# Side-chain changes in an antibody Fv designed against a DUF2442 protein

A leucine on a loop, surrounded by side chains from both antibody chains, marked the site on the target, a DUF2442 domain-containing protein from Thiomicrospira. All structures and outcomes described here were computed, and none was measured.

Target sequence: MITLKIDKVDYLGDYQLKLFFNDGKIQKIDFADFIKSSLNPAISKYQDLSLFKAYRLTDGDLEWGDFDLCFPIADLYDNCHIEAPSPEAA

Starting Fv: VH: EVQLVESGGGLVQPDGSLRLSCAVSGYTMGEYDRMNWIRQAPGKGLEWVASVTRENEKNYNPSVKGRITISRDDSKNTFYLQMNSLRAEDTAVYYCARLIVIDTLVMIDVWGQGTLVTVSS VL: DIQLTQSPSSLSASVGDRVTITCRASQSIYYNGNNYLNWYQQKPGKAPKLLIYAASRLQSGVPSRFSGSGSGTDFTLTISSLQPEDFATYYCQQSLQLPITFGQGTKVEIK

Here is the predicted structure of the unmutated complex.
């Protein structure tokens, strides 16, 4: 079993992050649709960019606040379950 | 006991306008997270139309955007749905429904009995 | 947008039968330990009534013969022993994100 970790996160502006994984993979993720469309106030509060920009890396995991916004590392790695589905993406 | 009562439905001509009301009783306006209008065409399923949050954030189904406006009047414990440029496909029973969030779980727990809007052919 | 597809669209059953209804989401509605799927019952001429929230949690006042299961994209509503008052249309609904969407409904009819 491989232990995936995020080594580094770069903020790209708005709700976009660039994630650098310990196997060398680089992933870009836009969190805007997930945050803005959420019916849960514990998630939608991160529309406030000052809250969104306060993300942390803890032991290779990306997290916000008291884990009220968080994602499995596999979903971050594959960029799935986060962005709205694209017509070109399966 | 919380109750939602819709009113203002009726027969209207195409391209006409109508305002629906949702009167709330049994709790104050602050005891919801999102109030919704949900409609059901005769013999069809449920379709979300519009919502307004306690913070006055408004959201609309793209199918009705630009023709429909949701609003609220806290002094009257009432929510409104203003419908303009009505079309035959807007014929439906319109329900007012309360959405609440409890321990991060999201549910629509109270529904009104509905008010019928008929757009004449 | 998250589309929900119920199966079957209708079924006929007798009092006492075990009934199952499925709901499939076009994308996962699991988030942070919860499945954001609700089930509603609607009788003719009446508003929907909440039965189950968070995929498997029974709303207060709902008989224990109703149960929900599933995770991610595939969900099931089960009525363990169908009663005369259970003949109705059942809808699933996702509560993760806007737009709020419902399944097309499953009509449960007397055989």
């Amino acid at each position: 079993m491989i232990t995936l970790k995020i080594d580094k996160v770069d903020y790209l502006g708005d709700y976009q992050l660039k994630l650098f994984f310990n196997d060398g993979k680089i992933q870009k993720i836009d969190f805007a649709d997930f945050i803005k469309s959420s019916l849960n106030p514990a998630i939608s509060k991160y529309q406030d960019l000052s809250l969104f920009k306060a993300y942390r890396l803890t032991d290779g995991d990306l997290e916000w606040g008291d884990f009220d916004l968080c994602f499995p590392i596999a979903d971050l790695y594959d960029n799935c379950h986060i962005e709205a589905p694209s017509p070109e993406a399966a | 006991e919380v109750q939602l009562v819709e009113s203002g439905g009726g027969l209207v001509q195409p391209d006409g306008s109508l305002r629906l009301s949702c009167a709330v009783s049994g709790y104050t306006m602050g005891e919801y997270d999102r109030m919704n209008w949900i409609r059901q065409a005769p013999g069809k399923g449920l379709e979300w139309v519009a919502s307004v949050t306690r913070e006055n954030e408004k959201n609309y189904n793209p199918s009705v955007k630009g023709r429909i406006t949701i609003s609220r009047d806290d002094s009257k414990n009432t929510f409104y749905l203003q419908m303009n440029s009505l079309r035959a496909e807007d014929t439906a029973v319109y329900y007012c429904a309360r959405l609440i969030v409890i321990d991060t779980l999201v549910m629509i727990d109270v529904w009104g009995q509905g008010t019928l809007v008929t757009v004449s052919s | 947008d998250i589309q929900l597809t119920q199966s079957p669209s209708s079924l006929s059953a007798s009092v006492g039968d075990r009934v199952t209804i499925t709901c499939r989401a076009s994308q996962s509605i699991y988030y942070n330990g919860n499945n954001y799927l609700n089930w509603y019952q609607q009788k003719p001429g009446k508003a929907p009534k909440l039965l189950i929230y968070a995929a498997s949690r029974l709303q207060s006042g709902v008989p224990s013969r109703f149960s929900g299961s599933g995770s991610g994209t595939d969900f099931t509503l089960t009525i363990s022993s169908l009663q005369p008052e259970d003949f109705a249309t059942y809808y699933c609904q996702q509560s993760l994100q806007l737009p709020i969407t419902f399944g097309q409904g499953t009509k449960v009819e007397i055989k």

Numbering is sequential along each chain, and binder residues are labelled heavy or light. At the start, heavy R34 and V106 and light L98 and I100 enclosed that leucine, target L39. Heavy V101 rested on target P41, and light Y31 lay against target F34 and I43. Each step modified the best design so far, and only improvements were carried forward.

## Step 1: light Y31R and Y36S

After light Y31R and Y36S, the binder was predicted to bind far more loosely. Light Y31 had covered target F34 and I43 while hydrogen bonding to the backbone of target D68 and C70; light Y36 had only grazed target N40. The variant could not be placed reliably. A charged arginine probably suited the nonpolar patch poorly, although the two changes were not separated.

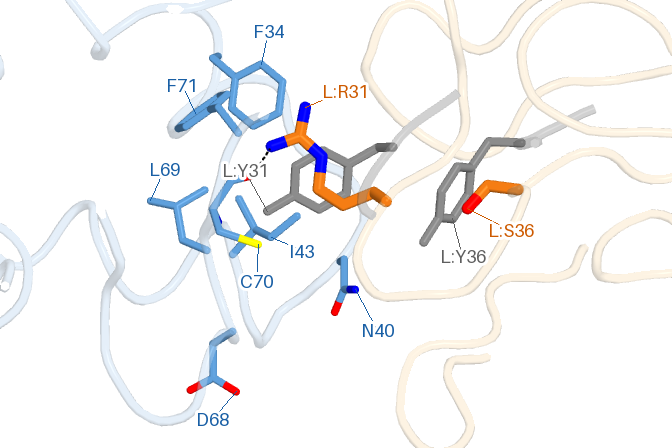
Light Y31R and Y36S near target F34, N40, I43, D68 and C70, with old side chains gray, new ones orange and target residues blue. In every panel, a dashed line is a polar contact in that particular model; a bond that most other predictions lack is treated as absent in the text.

## Step 2: heavy L99V and light L98A

The predicted effect of heavy L99V and light L98A was a large decrease in binding. Light L98 had pressed against target S37 and L39, while heavy L99 had merely brushed the latter. No dependable pose emerged. Shortening both side chains may have left the target leucine poorly enclosed.

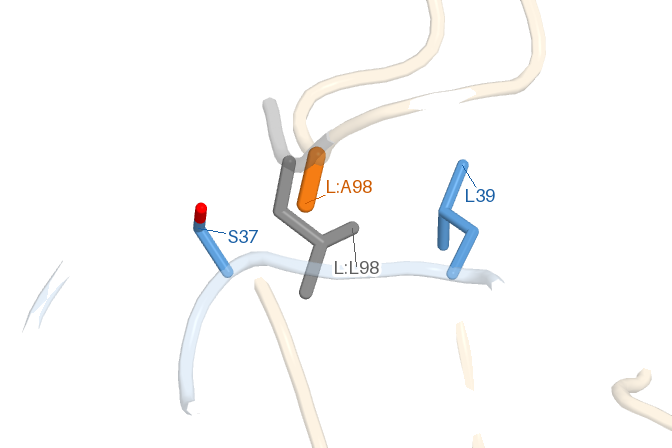
Light L98A beside target S37 and L39.

## Step 3: light S28N and L98V

Light S28N and L98V were expected to leave the Fv less able to bind. Light position 28 made no steady contact in either form. Light V98 retained the backbone hydrogen bond to target S37 and the packing against target S37 and L39, so the contacts did not explain the decline. The shorter, β-branched valine may have fitted less snugly.

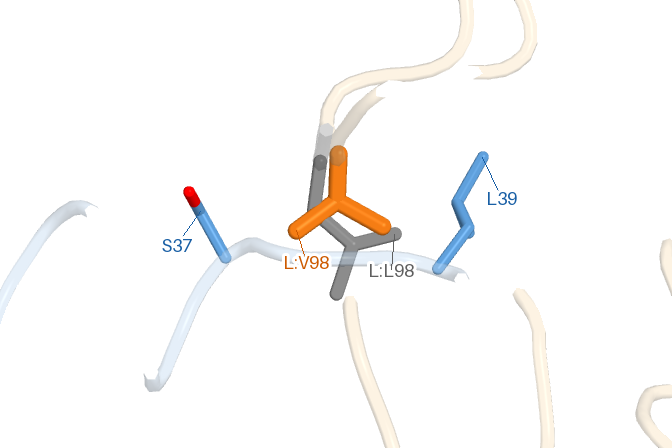
Light L98V beside target S37 and L39.

## Step 4: light N32D and Y36L

The prediction placed light N32D with Y36L about level with the best design so far, and the pair was not kept. Light D32 gave up the asparagine's hydrogen bond to the target F67 backbone, light L36 made no steady contact, and light L98 stopped packing against target S37. New contacts may have compensated: heavy D33 and T53 met target P41, and heavy R34 hydrogen bonded to the target L39 backbone.

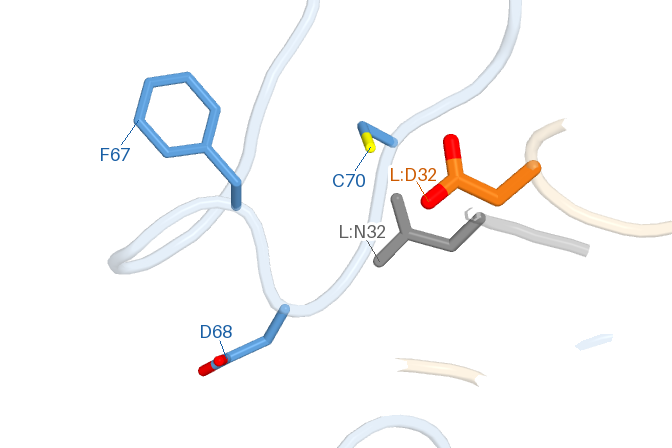
Light N32D near target F67, D68 and C70.

## Step 5: heavy R34E and light Y31A

Following heavy R34E and light Y31A, the target was predicted to be bound far worse. Heavy R34 had lain against target L39, and glutamate both shortened the side chain and reversed its charge. Alanine removed the ring covering target F34 and I43. Either loss could have mattered, and the variant had no trustworthy pose.

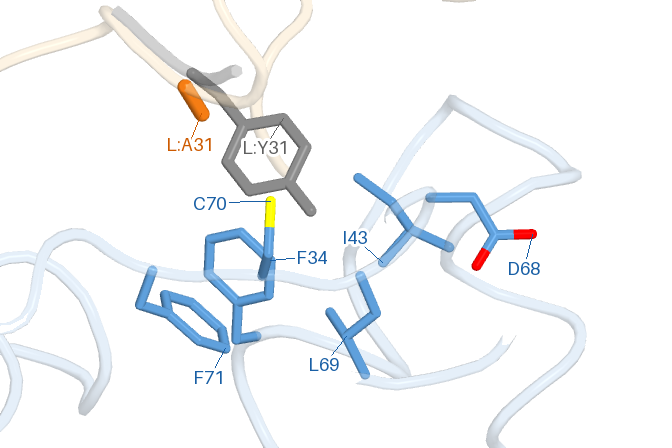
Light Y31A laid onto the earlier design's pose, near target F34, I43, D68 and C70.

## Step 6: heavy E57R and L99D

With heavy E57R and L99D, modelled binding was looser. The original residues had made only glancing contact with target Q47 and L39, respectively, and the new pose was uncertain. A carboxylate is costly to strip of water, so aspartate near the target leucine was a plausible cause.

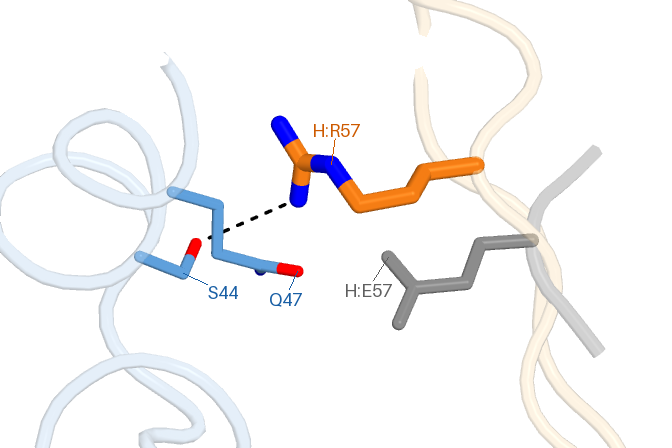
Heavy E57R near target S44 and Q47.

## Step 7: light R57N and L96Y

Light R57N and L96Y increased predicted binding, and both were carried forward. Light position 57 had no steady contact before or after. Light Y96 exchanged a backbone hydrogen bond with target L39 for faint contacts across target F34, S37, S38, L39 and H81, while light L98 lost its packing against target S37. The broader ring may have complemented this surface, but such slight contacts did not clearly explain the gain.

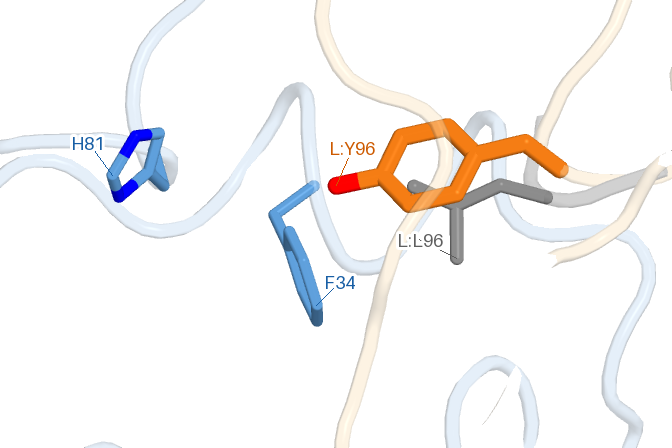
Light L96Y near target F34 and H81.

## Step 8: light Y96G and L98Y

The variant with light Y96G and L98Y was modelled as far less able to bind. Light G96 regained the backbone bond to target L39, and light Y98 kept the leucine's contacts. However, the pose shifted. Despite new contacts elsewhere, light Y31 lost its hydrogen bonds to target D68 and C70. Redistributing bulk within CDR-L3 may thus have disturbed CDR-L1.

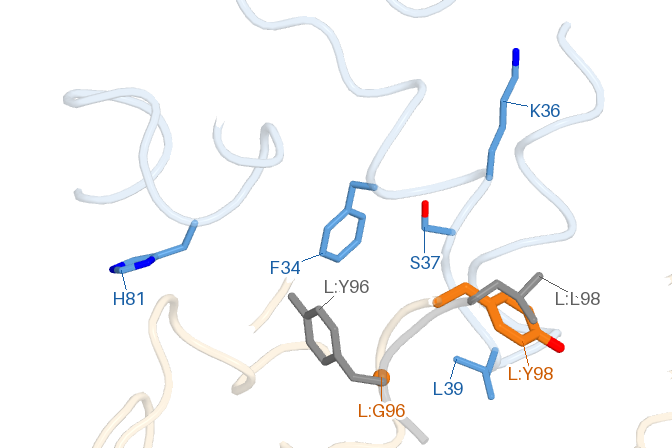
Light Y96G and L98Y near target F34, S37, L39 and H81.

## Step 9: light S95T and Q97R

Light S95T with Q97R was computed to rank above the best design so far and replaced it. Threonine, one methyl group larger, packed against target L39, which serine had scarcely reached. Light R97 preserved the contact with target S37 and added a salt bridge to target D33. Both were chemically sensible gains, though their shares were not resolved.

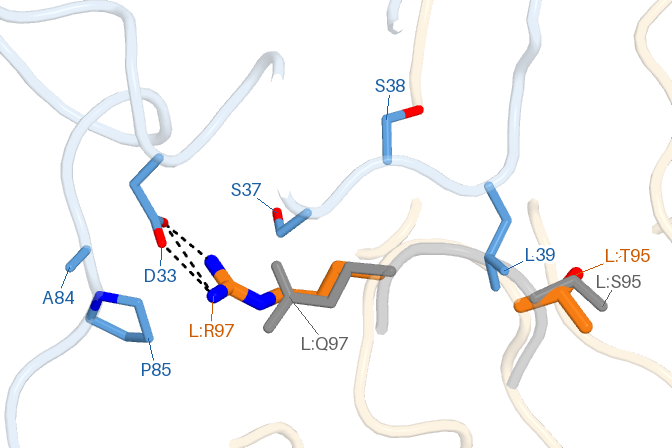
Light Q97R and S95T near target D33, S37, S38 and L39.

## Step 10: heavy R54Y and N56G

Following heavy R54Y and N56G, the target was expected to be bound better, and both changes were kept. Neither CDR-H2 position contacted the target steadily in either form. Elsewhere, heavy Y32 settled against target P41 and heavy T104 against target N40, suggesting an indirect effect on the neighbouring loops.

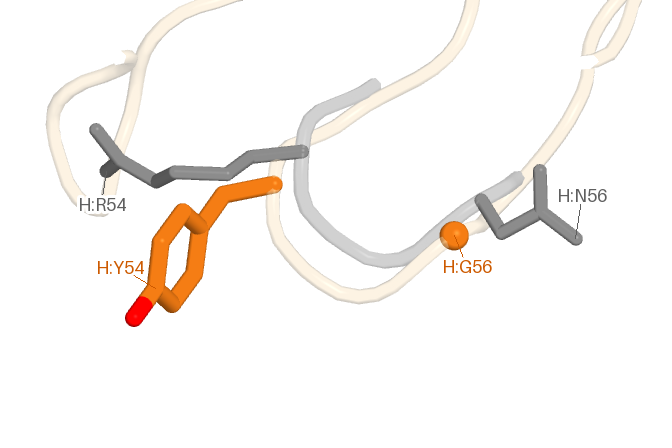
Heavy R54Y and N56G, with no target residue close enough to draw.

## Step 11: heavy N59Y and M107W

After heavy N59Y and M107W, the binder was predicted to bind much as before, and neither was kept. Old and new side chains alike lacked steady target contacts, so the added aromatic bulk apparently found nothing to engage.

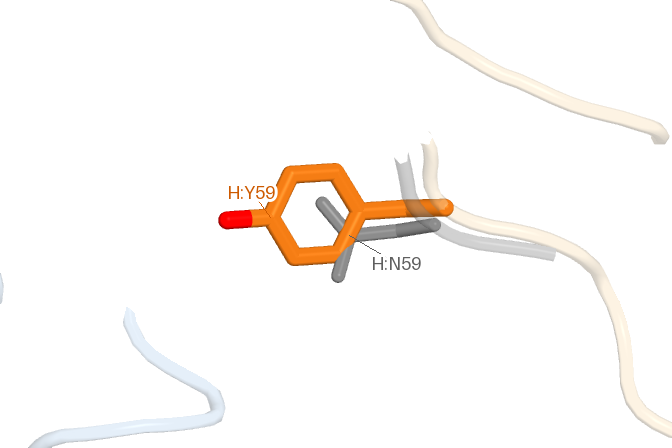
Heavy N59Y, with no target residue close enough to draw.

## Step 12: heavy E55Q and V101A

Heavy E55Q and V101A made essentially no difference to computed binding and were set aside. Heavy position 55 remained without steady contact. Heavy A101 still reached target P41, although heavy T104 lost its packing against target N40. A small nonpolar side chain seemed sufficient beside the proline.

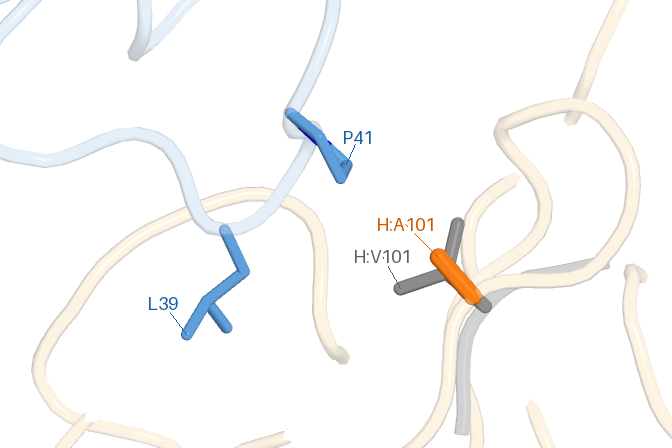
Heavy V101A beside target L39 and P41.

## Step 13: heavy E57L and light Y31Q

The prediction put heavy E57L with light Y31Q far below the best design so far. Heavy L57 lost a marginal contact with target Q47. Light Q31 touched target I43 and L69 and kept the bond to target C70, but lacked the tyrosine's contacts with target F34 and D68. New contacts from light Q27 and N32 did not make up the difference. Glutamine could supply a hydrogen bond but probably could not replace an aromatic face.

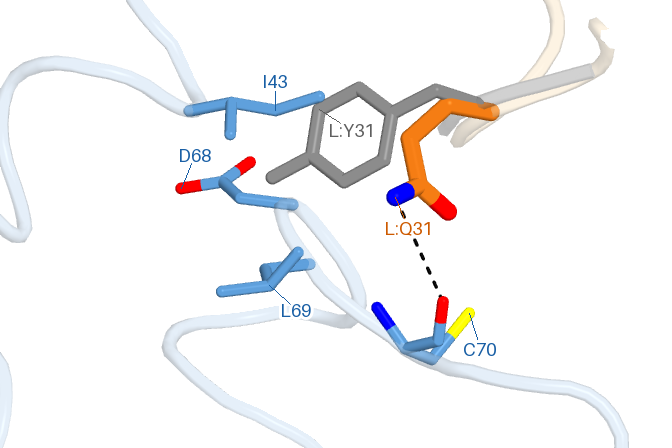
Light Y31Q near target I43, D68, L69 and C70, with the old binder laid onto the new pose.

## Step 14: light S28E and R97G

With light S28E and R97G, the target was predicted to be bound less well. Light E28 made fuller contact with target H81, but light G97 lost the salt bridge to target D33 and only skimmed target S37. This was consistent with a useful role for the arginine, although glycine may also have loosened the loop.

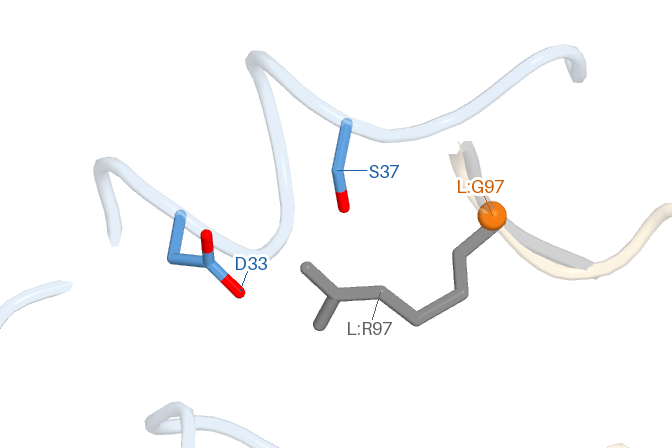
Light R97G near target D33 and S37.

## Step 15: heavy R34P and light Y31I

After heavy R34P and light Y31I, modelled binding was far weaker. Heavy P34 hardly reached target L39. Light I31 packed against target F34 and F71 but formed neither of the tyrosine's hydrogen bonds. Among other rearrangements, heavy V106 moved from target L39 to N40, and light Y36 lost a hydrogen bond to target N40. Nonpolar bulk alone may have been inadequate at light position 31, and proline may have distorted CDR-H1.

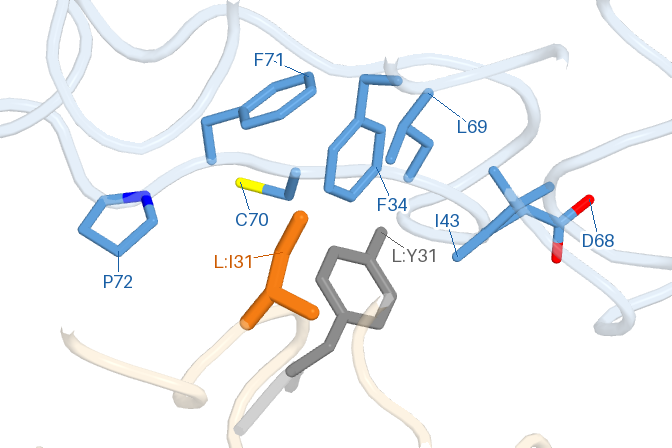
Light Y31I near target F34, I43, D68, C70 and F71.

## Step 16: light Y96W and R97Q

Light Y96W and R97Q produced a large decrease in predicted binding. Light W96 reached target I43 and formed a backbone bond with target L39. However, light Q97 lacked the salt bridge to target D33, and light T95 no longer packed against target L39. Both contacts gained in step 9 were therefore lost.

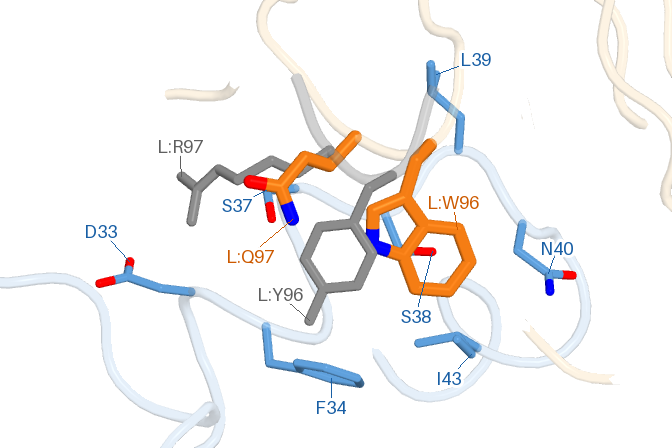
Light Y96W and R97Q near target D33, F34, S37, L39 and I43.

## Step 17: heavy L99G and light Y96W

Heavy L99G and light Y96W were expected to leave the Fv far less able to bind. Both original residues had lightly touched target L39, and no reliable pose was obtained for the variant. Glycine may have removed support from CDR-H3, while the larger indole may have crowded the interface.

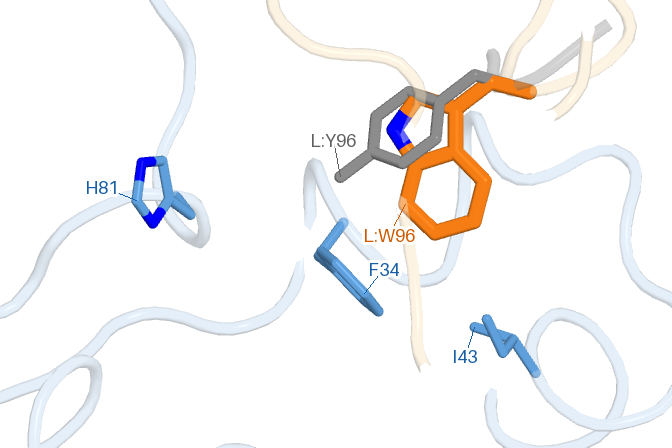
Light Y96W near target F34, I43 and H81.

## Step 18: heavy Y32D and light Y96W

Heavy Y32D with light Y96W was computed to fall far below the best design so far. Heavy D32 still met target P41, and light W96 pressed against target F34 and I43, but heavy T104 lost its contact with target N40. All three variants carrying light W96 fared much worse, possibly because it intruded on the patch used by light Y31, though it was never tested alone.

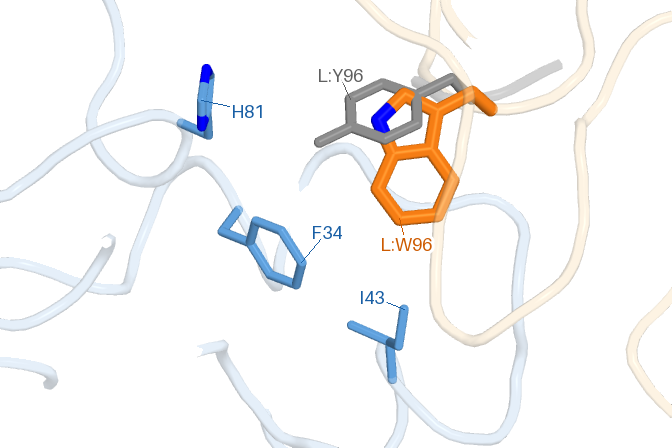
Light Y96W beside target F34, I43 and H81.

## The final design

The design from step 10 was the best overall and was predicted to bind far better than the start, with a confidently modelled interface. It carried heavy R54Y and N56G and light R57N, S95T, L96Y and Q97R.

Final Fv: VH: EVQLVESGGGLVQPDGSLRLSCAVSGYTMGEYDRMNWIRQAPGKGLEWVASVTYEGEKNYNPSVKGRITISRDDSKNTFYLQMNSLRAEDTAVYYCARLIVIDTLVMIDVWGQGTLVTVSS VL: DIQLTQSPSSLSASVGDRVTITCRASQSIYYNGNNYLNWYQQKPGKAPKLLIYAASNLQSGVPSRFSGSGSGTDFTLTISSLQPEDFATYYCQQTYRLPITFGQGTKVEIK

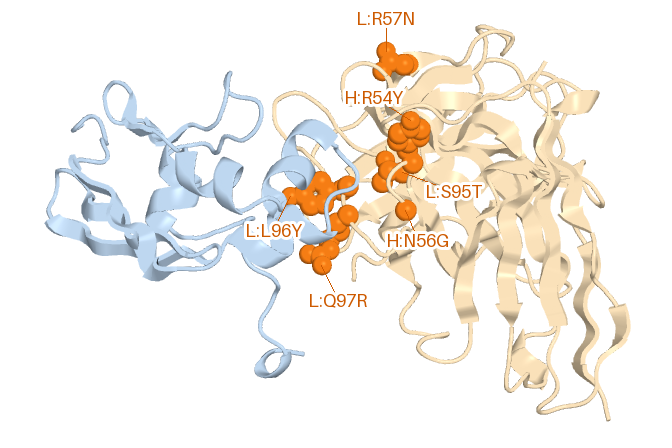
The final complex, with the target pale blue, the binder pale orange and side chains that differ from the start as orange spheres.

## What this target wants from a binder

Because changes came in pairs, preferences at single positions remained inferences. The predictions favoured a close enclosure of target L39 by heavy R34 and V106 and light T95, L98 and I100, with light L98 also bonded to the target S37 backbone. They favoured tyrosine at light position 31, which combined packing against target F34 and I43 with hydrogen bonds to the target D68 and C70 backbone. In CDR-L3, they also preferred tyrosine at light position 96 and a positive side chain at light position 97, opposite target D33. Heavy Y32 and V101 covered target P41, with alanine tolerated in place of the valine, while heavy T104 and light Y36 engaged target N40.

The predictions disfavoured every variant that replaced light Y31, light L98, heavy R34 or heavy L99, removed light R97, or put glycine or tryptophan at light position 96. Extra contacts elsewhere did not rescue these variants.